# A minibinder against a GNAT family N-acetyltransferase

The surface covered by this binder lay on a GNAT family N-acetyltransferase from Hyphomicrobiales. It took in a loop with exposed hydrophobic side chains, a helix bearing polar, aromatic and positively charged groups, and a neighbouring stretch that mixed acidic and nonpolar residues. The binder was a miniprotein of 63 residues.

Target sequence: MTGITVLSVPVFSTLCNEGFRLRREVFIVEQDVPADMEFDADDLTAFHYVAIVSGEVCGTLRVIHAEDCVKIGRVVVSLPWRGKGVASAMMRQAMDDHKGVRDNRFYLTAQSDKTAMYERFGFKAYGDEFFEVGIPHYAMRNY

Starting binder sequence: MNIISVQIGEGVRAELDMEKEIVRLYDHGEVYTFPVKDITSDNVVLVMFNIIEKLKEFLKEKQ

The predicted pose of the binder on its target:
């Protein structure tokens, strides 16, 4: 996986649509999230990122500037590319691009079995485990 | 935002006209119009994603 390219892409673009396709496949199809809960109004104004390997979109995430922090969400990597640094590459680029916003305060919610990856970026889980659509999560922040 | 445009391919773009509640597909000088309904700021990204996916299938079957 020698060439992971991470791009910020407009919400209404073919590359962003490939990211939305990954979100549909993983969250809607695999995890049974309702489509109108997976896609929401924040998608209209979020900063969208895709990861590309060998000409194919293999990952996506979004960045939202909230009142007090920068939120990262909808982190997904296609099954063949999981465990190969794609999510980490996207996280590095997104945090680097947005670190000057909200005094470098980042927030996300992570599936409970994925928290270790985010800890490498300075995130710490806090509060009680909670469930979204039957899937356990933790809130995590670096501040 | 009243009109959302996406380039789908060479010579092919889609336009969502939120005010008229239609999608126009421009395909190498030809124009196709499709109705859409119940577009809001909450659902417009999902609506446009689904439209683009359907238009890609339409174009494949047309060829």

All structures and outcomes here were computed rather than measured, with each effect inferred by comparing predicted interfaces.

In the starting model, the binder's first strand laid Ile4 and Val6 against target Phe12. Its helix supplied most of the other contacts, running from the nonpolar Val44, Val45, Leu46, Met48, Phe49 and Ile52 to the charged Glu53 and Lys56. Each variant was made from, and compared with, the best design up to that point, called the reference.

## The binder helix and the target's arginines

The predicted effect of Leu46Lys/Glu53Asp on binding, judged against the starting design, was a large reduction. Binder Leu46 had rested on target Ala35 and Phe39, while binder Glu53 had formed salt bridges with target Arg21 and Arg24. The variant could not be placed reliably, so its contacts were unknown. Lysine brought a charge to a nonpolar contact, and aspartate shortened the acid's reach by a methylene group. Either could have been responsible.

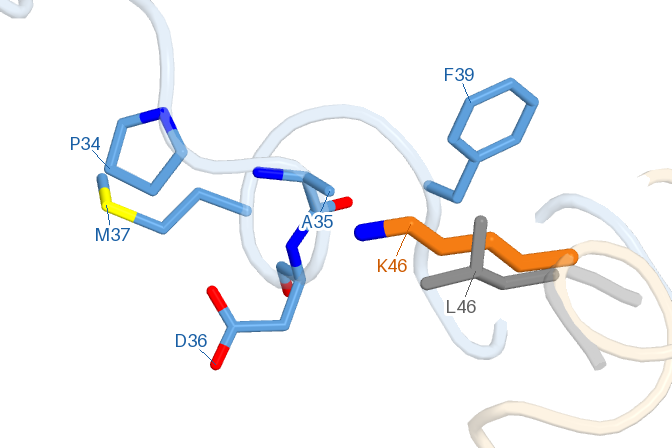
Leu46Lys overlaid on the reference pose near target Ala35 and Phe39, with the old side chain in gray, the new one in orange and target residues in blue. Only one of the repeated predictions is pictured each time, with dashes for its possible hydrogen bonds; some don't hold up in repeat predictions, and the text doesn't count them.

After Val45Gln, the predicted affinity for the target was much lower. Binder Val45 had nestled among target Val11, Phe12, Phe20, Asp43 and Leu44, a largely hydrophobic pocket. No dependable binding arrangement emerged for glutamine. Burying an amide is costly unless its hydrogen bonds to water are replaced, so the longer, polar side chain probably suited neither the size nor the chemistry of the pocket.

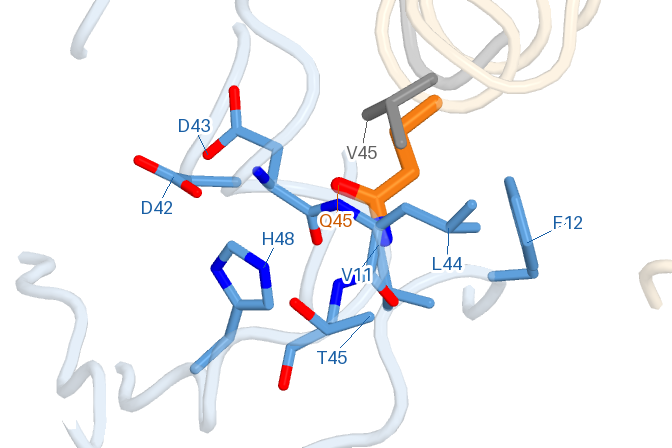
Val45Gln overlaid on the reference pose among target Val11, Phe12, Asp43 and Leu44.

What Glu53Phe did to modelled binding was weaken it greatly. The substitution removed the carboxylate that had paired with target Arg21 and Arg24, and the binder's position became uncertain. An aromatic ring can stack against arginine, but here it apparently could not stand in for a negative charge.

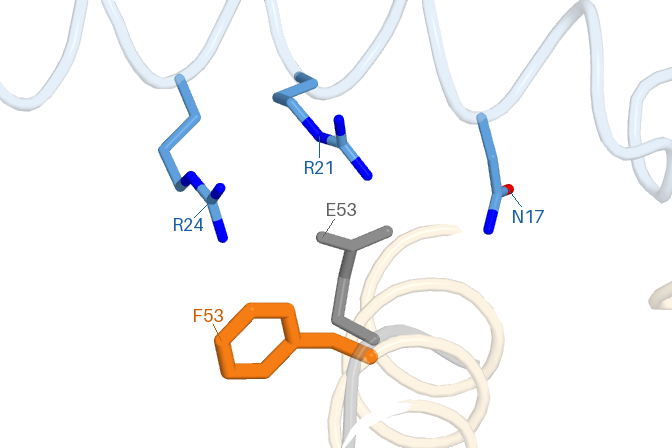
Glu53Phe superimposed on the reference pose beside target Asn17, Arg21 and Arg24.

The computed effect of Ile4Tyr/Gln7Glu/Ile52Tyr/Glu53Arg was a large reduction in binding. On the binder strand, Ile4 had met target Phe12 and Gln7 had grazed target Thr14. On the binder helix, Ile52 had lain against target Asn17. No trustworthy complex was obtained for the variant. Arginine in place of Glu53 would have faced the target's arginines with their own charge, a plausible cause, although the bulky tyrosines and the new glutamate could also have contributed.

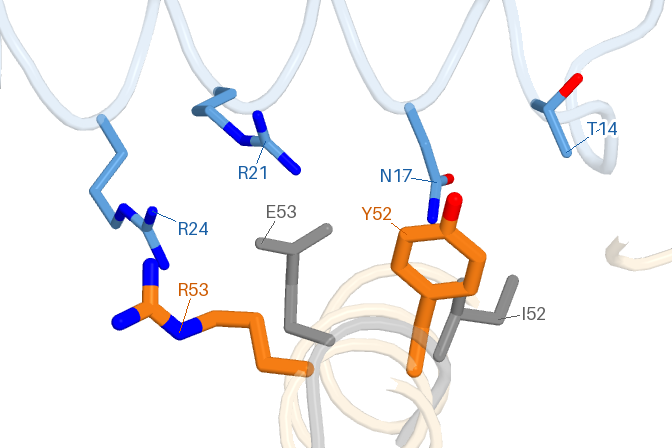
Ile52Tyr and Glu53Arg overlaid on the reference pose near target Thr14, Asn17, Arg21 and Arg24.

After Phe49Glu/Glu53Leu, the expected affinity was far lower. The ring of binder Phe49 had sat among target Asn17, Phe20, Arg21, Arg24 and Phe39, spanning the target helix and a nearby loop. The variant in effect exchanged the places of an acid and a hydrophobic group, and it had no well-defined docking position. Keeping a negative charge somewhere near the arginines was apparently not enough.

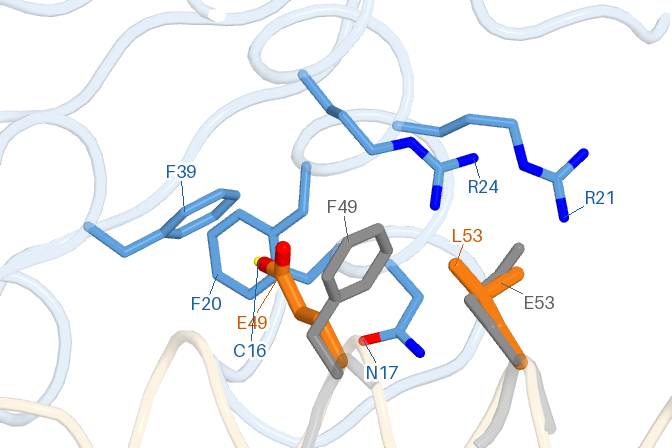
Phe49Glu/Glu53Leu laid over the reference pose with target Phe20, Arg21, Arg24 and Phe39.

## Around target Phe12

What Ile4Lys did to predicted binding was leave it about as it was. Binder Ile4 had leaned on target Phe12, and lysine did the same. Its methylene groups can lie along a ring while its charged tip stays in water, which may explain the tolerance. With no clear gain, the reference kept isoleucine.

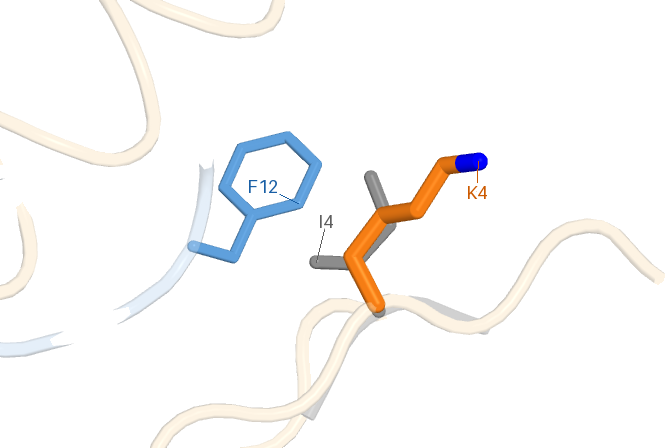
Ile4Lys beside target Phe12.

The effect of Met48Leu on modelled binding was a reduction. Binder Met48 had also contacted target Phe12, in this case from the helix, and the leucine variant could not be positioned with confidence. Both side chains are hydrophobic and similar in size, so shape was the likelier issue: flexible, unbranched methionine may have fitted against the ring in a way that branched leucine could not.

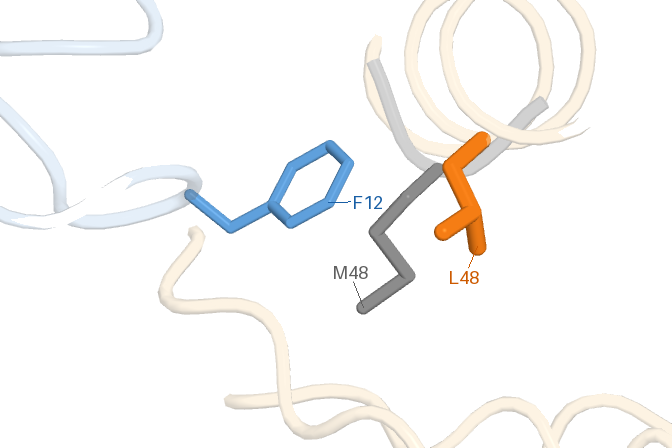
Met48Leu beside target Phe12.

## The central face of the binder helix

After Val45Ile/Leu46Glu/Ile52Ala/Glu53Leu, the computed affinity was much lower. These substitutions enlarged the residue in the hydrophobic pocket, put an acid beside target Ala35 and Phe39, trimmed the side chain facing target Asn17, and removed the partner of the target arginines. With no reliable complex and so many changes, the loss could not be assigned to any one of them.

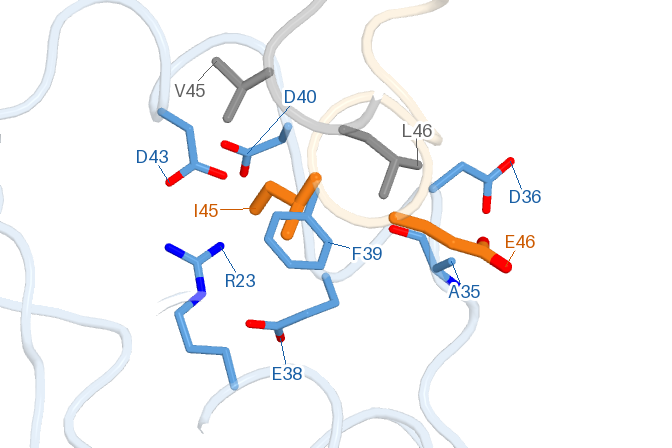
Val45Ile and Leu46Glu overlaid on the reference pose near target Ala35, Phe39 and Asp43.

What Phe49Glu alone did to predicted binding was weaken it severely. Glutamate might have seemed a reasonable partner for target Arg21 and Arg24, yet no convincing bound arrangement was found, even with binder Glu53 intact. The site probably depended on a broad nonpolar surface against target Phe20, Phe39 and the arginine side chains, which an acid could not supply.

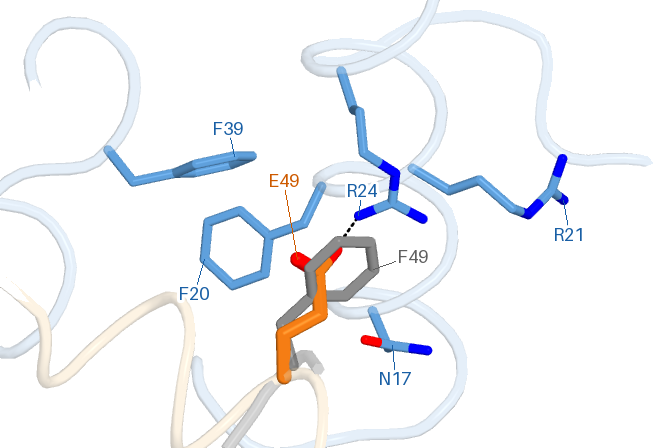
Phe49Glu among target Asn17, Phe20, Arg21, Arg24 and Phe39.

Judged against the reference, the predicted effect of Val44Ile/Glu53Gln was a large reduction in binding. Binder Val44 had touched target Leu44, and the variant's contacts could not be established. Glutamine has nearly the shape of glutamate but lacks its charge, so the result was consistent with a need for the salt bridges. Crowding by the larger Ile44 remained another possibility.

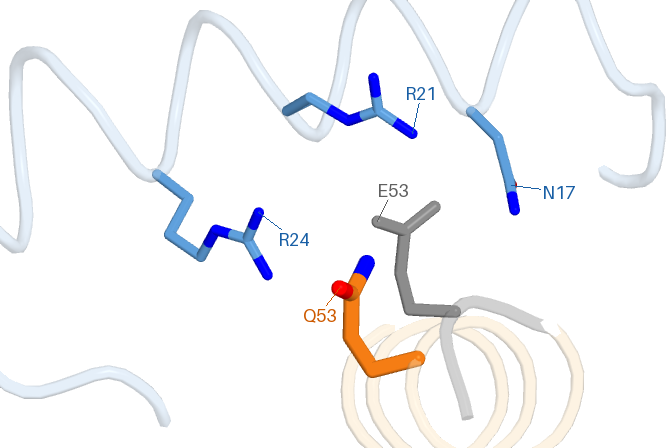
Glu53Gln superimposed on the reference pose near target Asn17, Arg21 and Arg24.

After Leu46Phe/Phe49Ile/Glu53Arg/Lys56Val, the modelled affinity was far lower. The binder gained a ring at position 46, lost one at 49, reversed its charge at 53 and gave up the lysine that had paired with target Glu18. Its placement was unresolved. The earlier single substitutions made positions 49 and 53 the main suspects, and little could be concluded about the others.

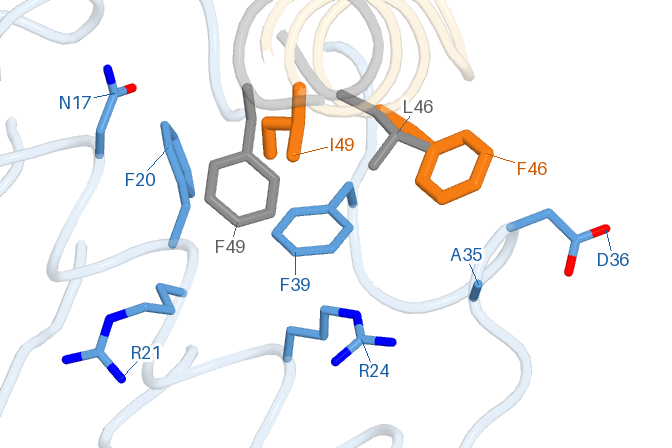
Phe49Ile and Leu46Phe with target Phe20, Arg21, Arg24, Ala35 and Phe39.

## Target Asn17 and the stretch from Ala35 to Ala41

What Ile52Thr did to predicted binding was strengthen it. Binder Ile52 had simply rested against target Asn17, whereas threonine formed a hydrogen bond with it. Threonine keeps the beta branch of isoleucine but is smaller and carries a hydroxyl, which probably made it a better neighbour for an amide. The gain came despite the loss of the salt bridge between binder Lys56 and target Glu18. This variant became the reference.

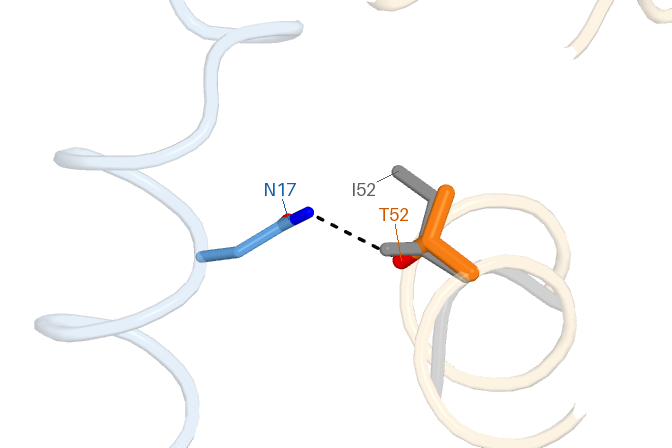
Ile52Thr beside target Asn17.

The computed effect of Asp42Lys, judged against this new reference, was about neutral. Binder Asp42, in the loop before the helix, had contacted target Ala41. Lysine only brushed target Asp36, Phe39, Asp40 and Ala41. A positive charge looked suitable for this acidic stretch, but no salt bridge formed, and the substitution was not kept.

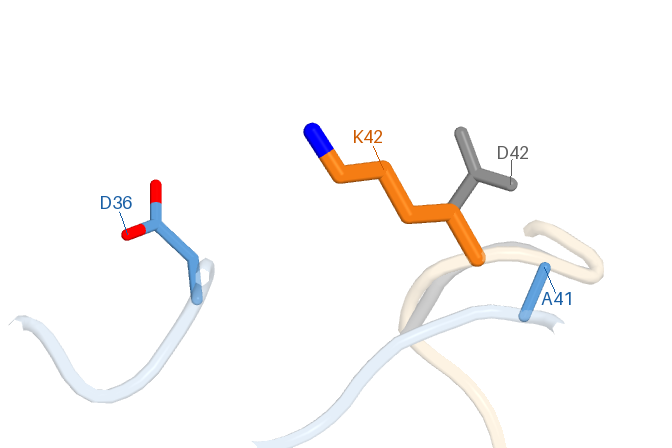
Asp42Lys near target Asp36 and Ala41.

After Leu46Tyr/Lys56Arg, the predicted affinity was higher. Binder Tyr46 lay on target Ala35 and Phe39, as leucine had, and binder Arg56 stayed close to the like charge of target Arg21, as lysine had. The contacts therefore did not explain the gain. A broader aromatic surface against target Phe39 was one possibility, but neither substitution was tested alone. Both joined Thr52 in the reference.

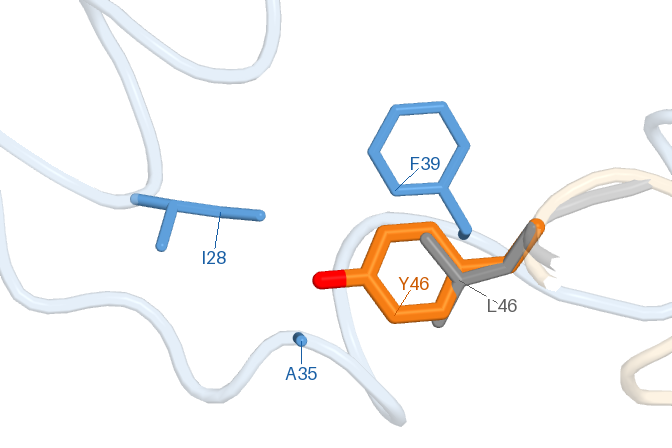
Leu46Tyr with target Ile28, Ala35 and Phe39.

What Ile8Leu/Val23Ala/Ile39Val/Asp42Lys did to modelled binding was strengthen it greatly. In the current reference, binder Asp42 had only skimmed target Phe39, Asp40 and Ala41. Lys42 now settled against target Ala41 and made a hydrogen bond with it, backbone to backbone. Binder Leu8 gained a faint contact with target Thr14, while binder positions 23 and 39 had no persistent target contact before or after.

A backbone hydrogen bond does not require lysine, and Asp42Lys alone had been neutral in the earlier reference. The other substitutions may have adjusted the binder's own packing so that its loop sat better, though no single change could be credited. All four were carried forward.

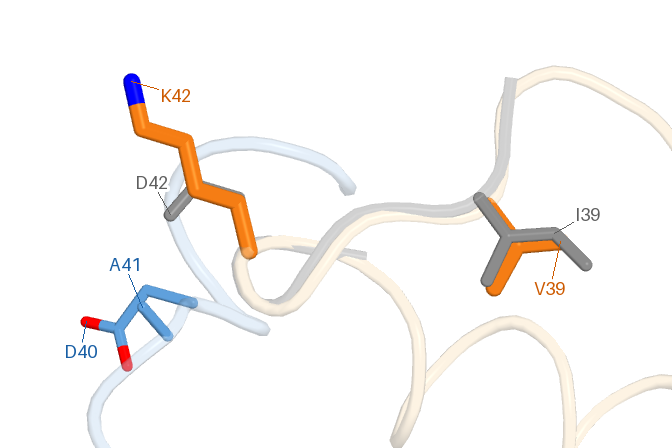
Asp42Lys and Ile39Val with target Asp40 and Ala41.

## The arginine pair and the hydrophobic pocket

The predicted effect of Lys42Arg/Glu53Asp on binding was a large reduction. Binder Arg42 lost the backbone hydrogen bond and made only glancing contact with target Asp36, Asp40 and Ala41. Binder Asp53 still formed salt bridges with target Arg21 and Arg24, so retaining those pairs did not ensure a good result. The loosened loop may have caused the loss, or the shorter acid may have pulled the helix out of position.

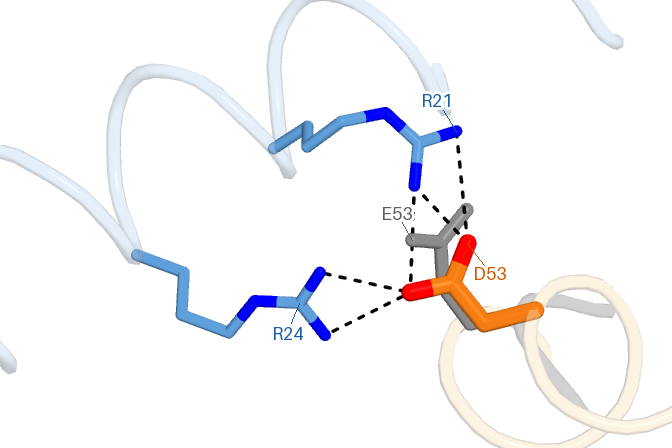
Glu53Asp facing target Arg21 and Arg24.

After Val45Lys/Thr52Phe, the expected affinity was much lower. Binder Val45 had still occupied the hydrophobic pocket, with Thr52 against target Asn17, and the variant yielded no credible complex. Although target Asp43 bordered the pocket, lysine there probably carried a burial penalty, as glutamine may have done. Phenylalanine could also have crowded target Asn17. Neither substitution was kept.

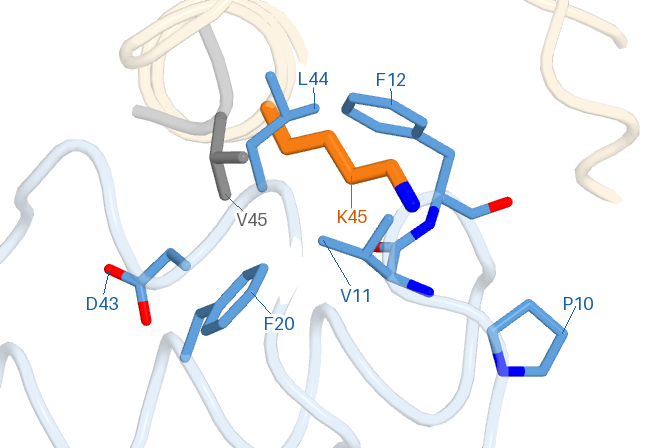
Val45Lys overlaid on the reference pose among target Val11, Phe12, Phe20, Asp43 and Leu44.

## The interface as a whole

The best design overall carried Ile8Leu/Val23Ala/Ile39Val/Asp42Lys/Leu46Tyr/Ile52Thr/Lys56Arg. It was predicted to bind far better than the start, and its interface was modelled with confidence.

Final binder sequence: MNIISVQLGEGVRAELDMEKEIARLYDHGEVYTFPVKDVTSKNVVYVMFNITEKLREFLKEKQ

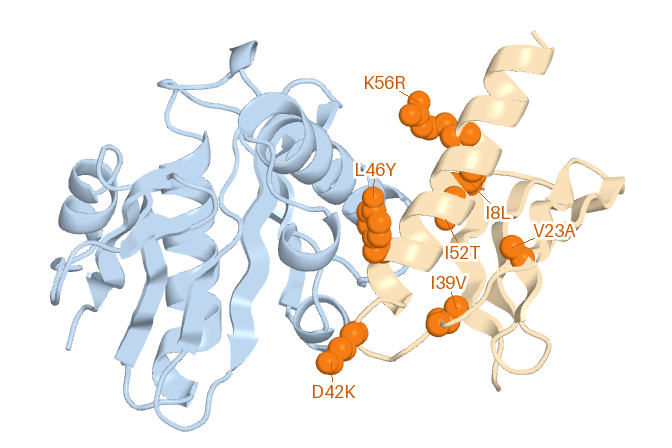
The final complex, with the target in pale blue, the binder in pale orange and the side chains that differ from the start as orange spheres.

The predictions favored a binder helix with a small hydrophobic valine at position 45, an aromatic ring at 49 and glutamate at 53 facing target Arg21 and Arg24. Methionine was preferred to leucine at 48, against target Phe12, whereas strand position 4 accepted either isoleucine or lysine.

Around that core, they favored small, polar threonine at 52, although its hydrogen bond to target Asn17 appeared only as a packing contact in later models. Binder Tyr46 with Arg56, and a loop whose backbone met target Ala41 at position 42, were supported only as parts of combinations. The changes to avoid, by these predictions, were a long polar or charged side chain at 45, an acid in place of the ring at 49, and replacement of Glu53, since every variant that altered it fared far worse.